# Reading a nanobody interface, change by change

The starting design is a nanobody of 122 residues, set against a bacterial dinitrogenase iron-molybdenum cofactor biosynthesis protein, or possibly one domain of it.

Target sequence: MRIAFTVFDKDKMIIDESFGRAKLFLVYDSGEKKWEEFENVQNFKAPQGAGLQAAQTIINANVDVVISKNIGPKAFNLLRSQNIKIYTTDEKDIKIVLKLFLEGKLEELKDPNQFGMG

Starting nanobody: QVQLVESGGGVVQAGGSLRLSCAASGSNLRESYVAWYRQAPGNVRRLVAAIPAFGDETNYEDSVRGRFTISRDNAENTVSLQMNSLKPEDTAIYYCNVKTLAGRGRDAYDSWGQGTQVTVSS

This is the structural model for those sequences.
């Protein structure tokens, strides 16, 4: 299972508050127990907003689960169209959040929780 | 659908040992949170031991730490609870719990076994 996090601070492993405007994503592969890093490359001239471009990066990284504090409706709907599950948390520390997820203690996000930002 | 079959309960004298087993079908236990709970008469169901999904880190209730060992056998798709140095306070119905995590193309499930009685006589 490949689990993606939006990252505010890579060195401290802190989750970003926004999905589409995060600097990068960290992906944990639970089968290999390894971390990978993916840059959130944004084309400001593209017709798709930041949220949709970020979601496409996630899809291309073969991700199964996204964990983010906030996600807008366009990004949410695109990820869910690919059957990618989305979780939310108030906890900021990625290592703690991963532990909570693997213990079944995170709540699955069934609807977007951020308007207009993707 | 996850189906769970528990076994290994019974009556034992204080200081004795029992091994509980939970066989799962319809789910891969390696990819699931697995736990044992117990319920003494007149009390709520409480966590005894757990293993997270995709991991081997074990968690124990303080009163059983060092006496009980939870293990997962991925090849047999079973979870077990080895109970040593049993005390009368360990008398309860023991339940296997399996939580599957939602991911791409799969939904979450929270499944329970039927329960198995453990009775520790003094």
């Amino acid at each position: 299972m490949r689990i993606a996090f939006t990252v505010f601070d890579k060195d401290k492993m802190i989750i970003d508050e926004s999905f589409g405007r995060a600097k990068l994503f960290l992906v944990y592969d639970s089968g290999e127990k390894k971390w990978e890093e993916f840059e959130n490359v944004q084309n400001f001239k593209a017709p798709q907003g930041a949220g949709l471009q970020a979601a496409q990066t996630i899809i291309n990284a073969n991700v199964d689960v996204v964990i983010s504090k906030n996600i807008g409706p366009k990004a949410f709907n695109l990820l869910r169209s690919q059957n990618i599950k989305i979780y939310t948390t108030d906890e900021k520390d990625i290592k703690i959040v991963l532990k909570l997820f693997l213990e079944g203690k995170l709540e699955e996000l069934k609807d977007p929780n951020q308007f207009g930002m993707g | 659908q996850v189906q769970l079959v528990e076994s290994g309960g019974g009556v034992v004298q204080a200081g004795g040992s029992l091994r509980l087993s939970c066989a799962a079908s319809g789910s891969n236990l390696r990819e699931s949170y697995v736990a044992w709970y117990r319920q003494a008469p007149g009390n709520v169901r409480r966590l005894v031991a757990a293993i997270p999904a995709f991991g081997d880190e074990t968690n124990y209730e303080d009163s059983v730490r060092g006496r009980f060992t939870i293990s997962r056998d991925n090849a047999e798709n079973t979870v077990s609870l080895q109970m040593n140095s049993l005390k009368p306070e360990d008398t309860a119905i023991y339940y296997c719990n399996v939580k599957t995590l939602a991911g791409r193309g799969r939904d979450a499930y929270d499944s329970w076994g039927q329960g198995t009685q453990v009775t520790v006589s003094s």

All structures and binding effects here come from a prediction model, not from laboratory measurements. Numbering runs sequentially along each chain, with no antibody numbering scheme.

All three binding loops meet the target. In CDR1, Y33 rests against the target's E103, on a helix. In CDR2, P52 and A53 lie against the neighboring target residue L102, with A53 hydrogen bonding to it backbone to backbone, while F54 covers the target's M1 and S30.

In CDR3, L101 packs against the target's F101 and L102, and A102 meets the target's strand residues K85 and Y87. The binder's R104 reaches the target loops carrying N62, D64, N83 and I84. Further along CDR3, G105 hydrogen bonds to the backbone of the target's N83, and D107 forms a salt bridge with the target's K85.

## N59H

What does histidine do at position 59 of CDR2? N59H is predicted to be harmful. The original asparagine only grazes the target's E103, yet with histidine the model finds no reliable placement for the nanobody. So faint a contact does not explain the loss, and the starting design remains the running best.

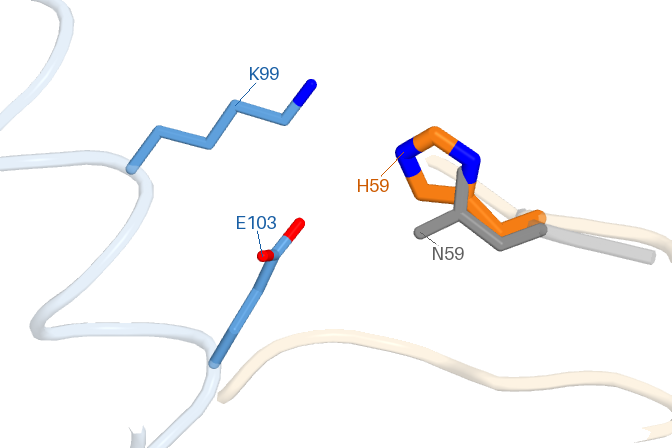
N59H is shown near the target's K99 and E103, with the old side chain gray, the new one orange and target residues blue. Dashes in these pictures mark polar contacts in a single prediction; the text follows the consensus of the predictions, so the two can differ.

## Y33V

How does valine compare with tyrosine at position 33 of CDR1? Y33V outperforms the starting design in silico and becomes the running best.

Both side chains pack against the target's E103. With valine, the binder's P52 also reaches E103, while A53 gives up its packing against the target's L102 but keeps its backbone bond. A compact, nonpolar side chain may let CDR2 settle more comfortably on the helix.

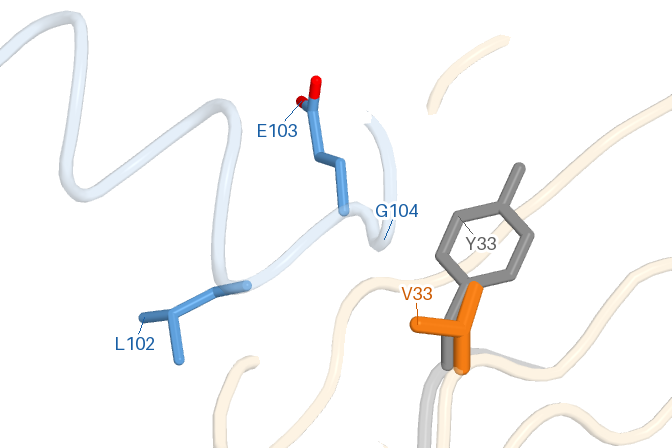
Y33V is shown with the target's L102, E103 and G104.

## A53Y

What happens when CDR2's alanine 53 becomes tyrosine? A53Y underperforms badly in silico and is dropped. Alanine holds a backbone hydrogen bond with the target's L102, whereas the tyrosine variant has no dependable pose. Such a bond requires the main chains to come close, and a large ring probably gets in the way.

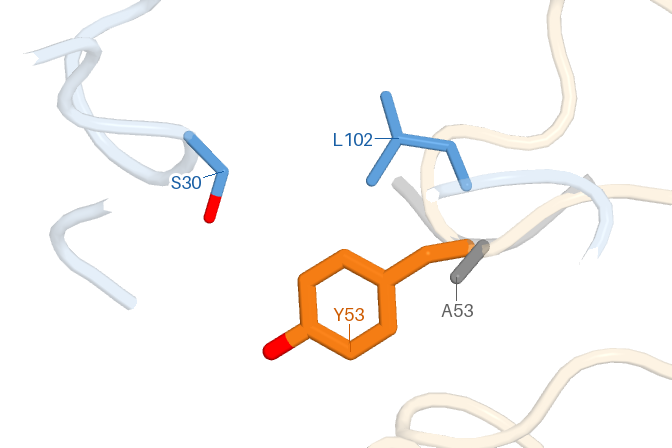
A53Y is shown with the target's S30 and L102.

## R30Y

What comes of exchanging arginine for tyrosine at position 30 of CDR1? R30Y is predicted to be helpful and joins Y33V in the running best.

Arginine brushes the target's G31, and tyrosine just as lightly brushes the target's S30 and K33. Removing a positive charge near that lysine could help, but these marginal contacts do not establish a cause.

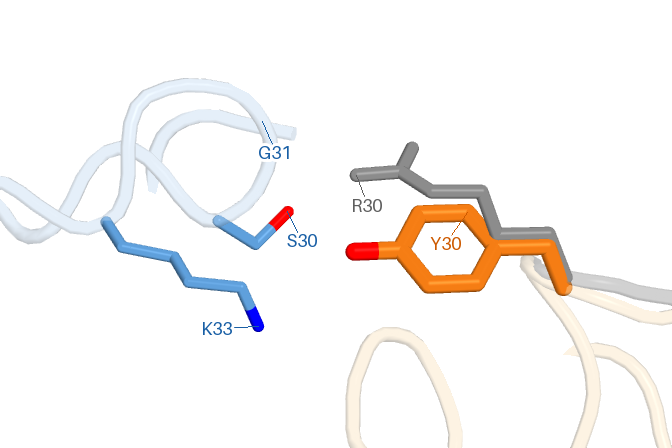
R30Y is shown with the target's S30, G31 and K33.

## G105L

How does leucine fare in place of CDR3's glycine 105? G105L is predicted to be very harmful, so glycine stays. Glycine bonds backbone to backbone with the target's N83, and with leucine the model cannot place the binder with confidence. Leucine may suit neither the local backbone shape nor the polar surroundings.

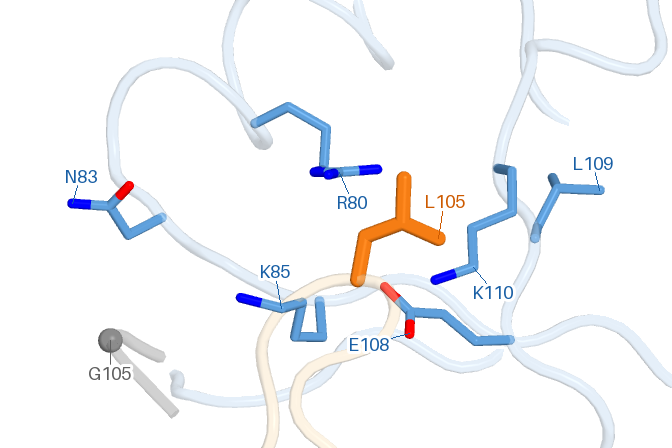
G105L, laid onto the earlier design's pose, is shown with target residues including R80, N83 and K85.

## G55N

Does asparagine make a difference at position 55 of CDR2? G55N is predicted to be harmless, with no real gain, and is not kept. Glycine skims the target's K33, while asparagine skims both that residue and the target's L102. This spot seems to have room for a small polar group but little for it to hold.

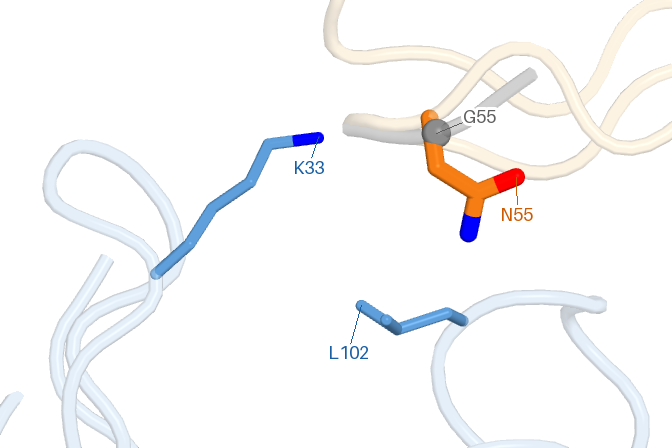
G55N is shown with the target's K33 and L102.

## P52G

What follows when CDR2's proline 52 becomes glycine? In silico, P52G underperforms the running best by a wide margin and is discarded.

Proline packs against the target's L102 and E103, while glycine retains only a glancing contact with L102. The change removes a nonpolar ring and also frees a constrained backbone, so lost packing and a looser loop could both contribute.

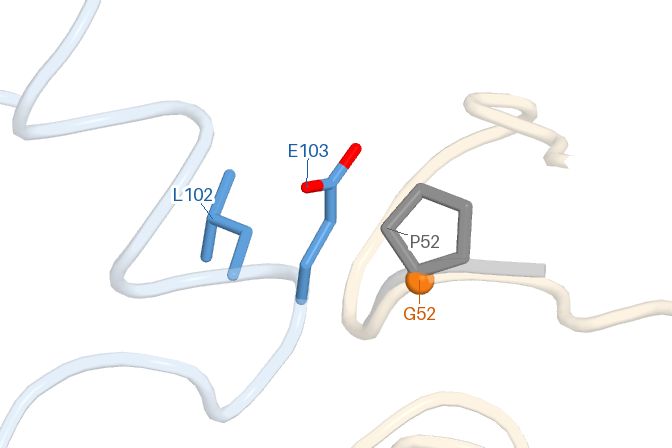
P52G is shown with the target's L102 and E103.

## G103R

What does arginine do at position 103 of CDR3? G103R is predicted to be severely harmful and is set aside.

Glycine sits at the edge of contact with the target's M1, D64, V65, N83 and K85. The arginine variant yields no trustworthy pose. Although D64 offers an opposite charge, the space among these residues is probably too confined for so long a side chain.

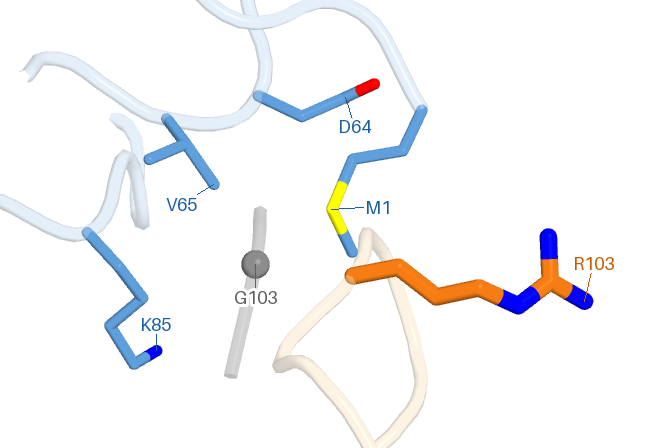
G103R, laid onto the earlier design's pose, is shown with the target's M1, D64, V65 and K85.

## G103S

And what about serine at that position? G103S outperforms the running best in silico and is carried forward alongside R30Y and Y33V.

Where glycine makes only fleeting contacts, serine packs against the target's M1. Read together with the arginine trial, this suggests a small gap that a short side chain can fill and a long one overfills.

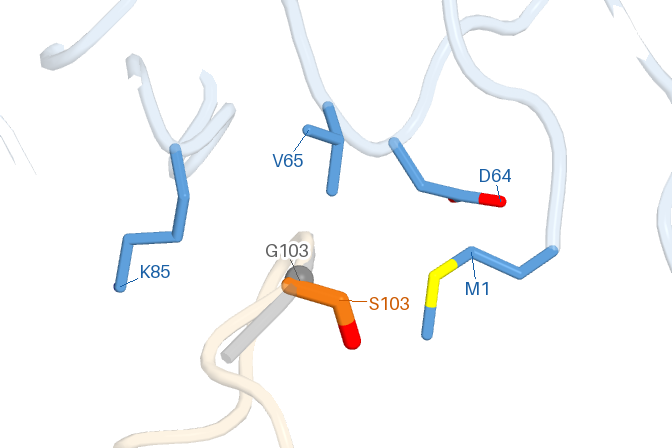
G103S is shown with the target's M1, D64, V65 and K85.

## G105N

How does asparagine compare with glycine at CDR3 position 105? G105N comes out about level in silico, so the running best keeps glycine.

Asparagine preserves the backbone bond with the target's N83 and adds a side-chain hydrogen bond to it. The binder's S103 also gains a backbone hydrogen bond to the target's K85. These additions bring no net predicted benefit, but they suggest that a suitable polar side chain can fit here.

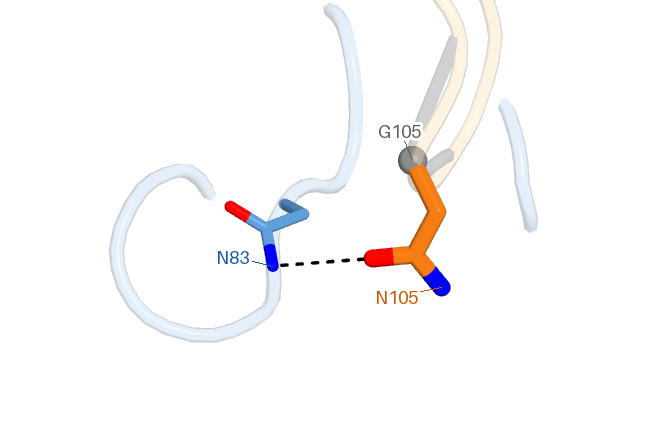
G105N is shown with the target's N83.

## V33N

What is the effect of asparagine in place of CDR1's valine 33? V33N is predicted to be strongly harmful, and valine stays.

Asparagine still packs against the target's E103 and adds a hydrogen bond to the backbone of the target's L102. However, the binder's A53 loses its own backbone bond to L102, and P52 loses its packing on both helix residues. The new amide may be competing with CDR2 for the helix, gaining a bond at the cost of a better arrangement.

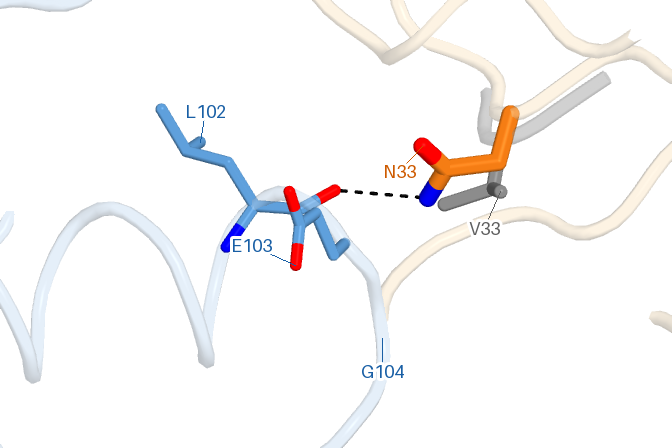
V33N is shown with the target's L102, E103 and G104.

## V34A

Does it matter if CDR1's valine 34 becomes alanine? The model finds V34A harmless but no improvement, and it is not adopted. Neither residue makes a lasting contact with the target, which fits the neutral result.

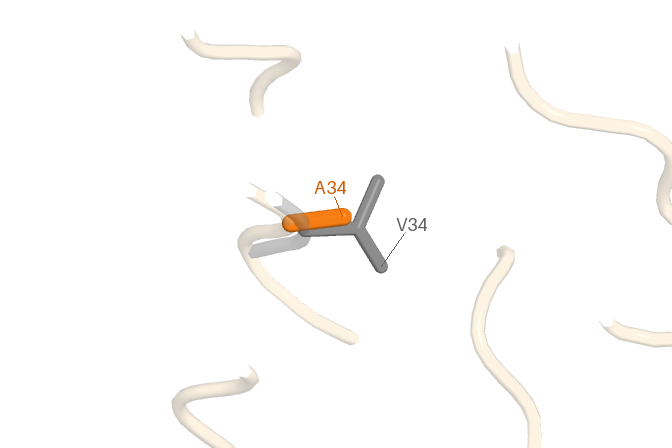
V34A is shown with no target residue close enough to draw.

## L101Y

How does tyrosine perform at position 101 of CDR3? L101Y underperforms sharply in silico and is left behind.

Leucine packs against the target's F101 and L102, a hydrophobic patch on the helix. With tyrosine, no convincing complex emerges. The patch probably suits leucine's branched shape better than a longer, flat ring tipped with a hydroxyl.

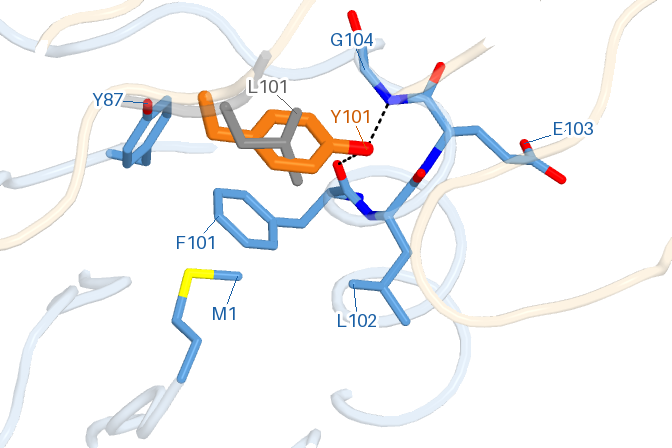
L101Y is shown with target residues including Y87, F101 and L102.

## Y109E

What happens when CDR3's tyrosine 109 becomes glutamate? Y109E is predicted to be essentially neutral, leaving the running best as it is. Neither side chain steadily touches the target, which may be why even a switch from aromatic to acidic matters so little.

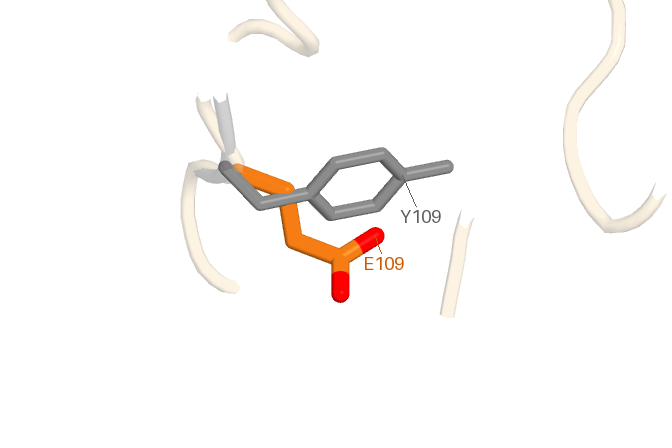
Y109E is shown with no target residue near enough to draw.

## G105A

How does alanine fare at CDR3 position 105? G105A is predicted to be highly harmful and is not kept. Glycine's backbone bond with the target's N83 gives way to a complex the model cannot settle on.

Size alone cannot be the reason, since the larger asparagine is tolerated. Glycine and asparagine both readily adopt backbone angles that alanine and leucine disfavor, so the loop may need such a turn here. Asparagine's extra hydrogen bond could also offset the cost of a side chain.

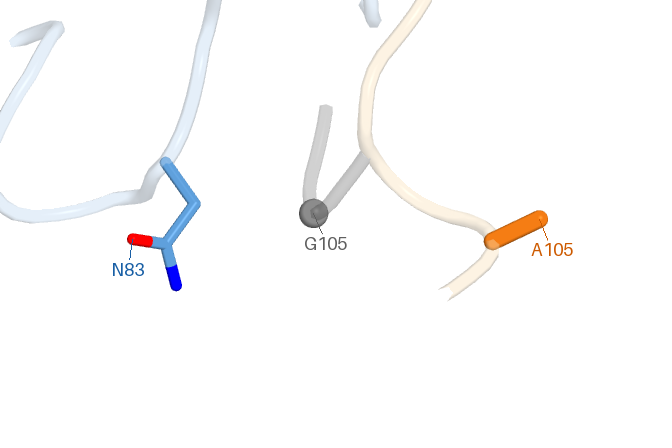
G105A, laid onto the earlier design's pose, is shown with the target's N83.

## V33Y

What does tyrosine do back at CDR1 position 33, with R30Y and G103S now present? V33Y underperforms heavily in silico, so valine remains.

Either residue packs against the target's E103. With tyrosine, the binder's A53 regains its packing against the target's L102, but P52 loses E103 and the binder's R104 no longer packs against the target's N62. The CDR2 shifts reverse those seen with Y33V, supporting the idea that this position governs how the neighboring loop sits.

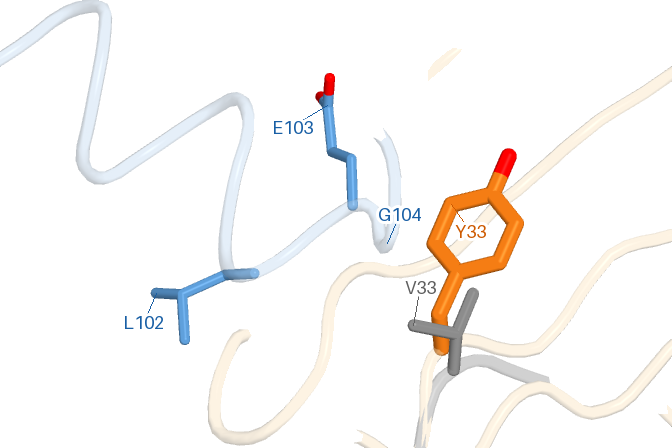
V33Y is shown with the target's L102, E103 and G104.

## R104G

What results from replacing CDR3's arginine 104 with glycine? The prediction is that R104G is very harmful, and arginine is retained.

Arginine forms a salt bridge and a backbone bond with the target's D64 and hydrogen bonds to its N62. It also packs against both, as well as the target's N83 and I84. The glycine variant has no reliable pose, most likely because it loses the charge, hydrogen bond donors and long packing surface together.

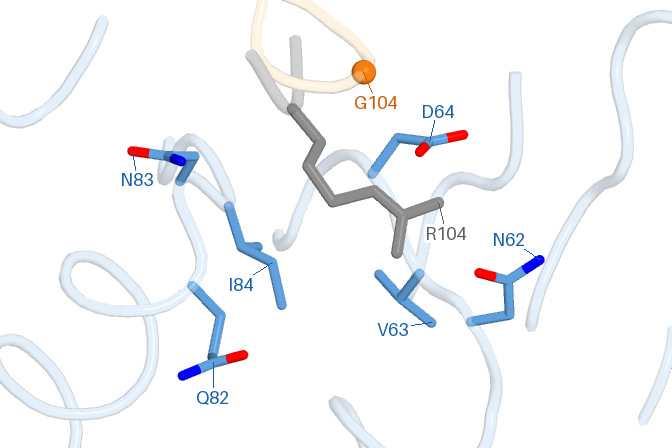
R104G, laid onto the earlier design's pose, is shown with target residues including N62, D64, N83 and I84.

## F54K

How does lysine compare with phenylalanine at position 54 of CDR2? F54K falls far short of the running best in silico and is dropped.

Phenylalanine packs against the target's M1 and S30 and, in the running best, makes a backbone hydrogen bond to the target's K33. With lysine, the binder's placement becomes uncertain. A flexible, charged chain is probably a poor substitute for a ring lying against methionine.

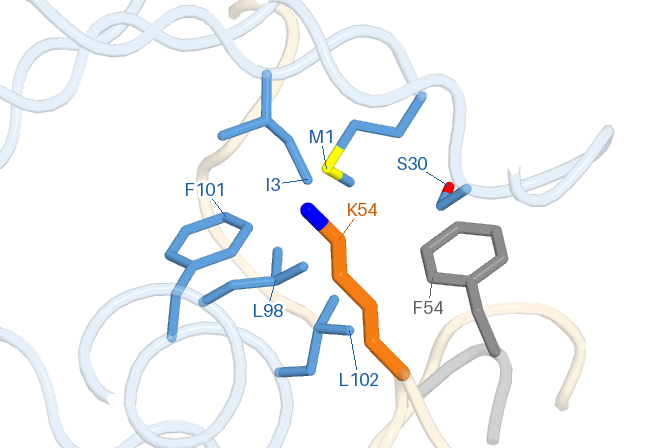
F54K, laid onto the earlier design's pose, is shown with target residues including M1, S30 and L102.

## The overall best design

The overall best carries R30Y, Y33V and G103S. It outperforms the starting design by a wide margin in silico, and its interface is predicted with confidence.

Final nanobody: QVQLVESGGGVVQAGGSLRLSCAASGSNLYESVVAWYRQAPGNVRRLVAAIPAFGDETNYEDSVRGRFTISRDNAENTVSLQMNSLKPEDTAIYYCNVKTLASRGRDAYDSWGQGTQVTVSS

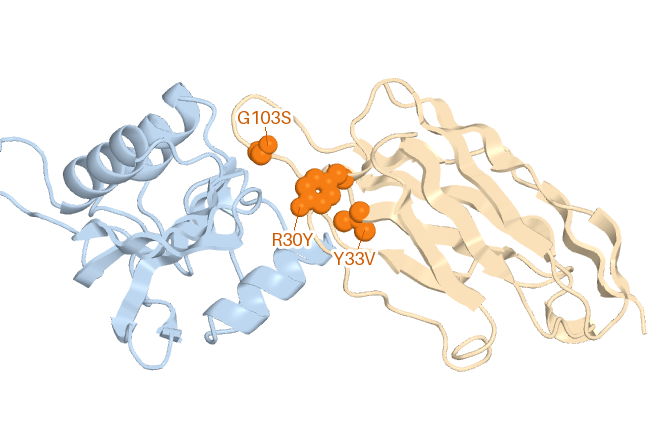
The whole final complex is shown with the target pale blue, the binder pale orange and the side chains that differ from the start as orange spheres.

## What this target wants from a binder

At the target's F101, L102 and E103, the predictions favor compact, nonpolar partners: valine at binder position 33, proline at 52, alanine at 53 and leucine at 101. Against the target's M1, they favor phenylalanine at binder position 54 and a small serine at 103. Tyrosine is preferred to arginine at binder position 30, for unclear reasons.

At the target's polar loops, they favor arginine at binder position 104, paired with D64, and glycine or asparagine at 105, bonded to N83. The final model also has salt bridges from the binder's E57 and D107 to the target's K99 and K85, respectively, and contacts from the binder's A102 to K85 and Y87, though no trial tests these.

On the binder, the predictions argue against tyrosine at 33, 53 or 101, asparagine at 33, glycine at 52 or 104, lysine at 54, histidine at 59, arginine at 103, and alanine or leucine at 105. Added hydrogen bonds alone do not improve these modelled complexes, which favor side chains that fit the available space and leave their neighbors well seated.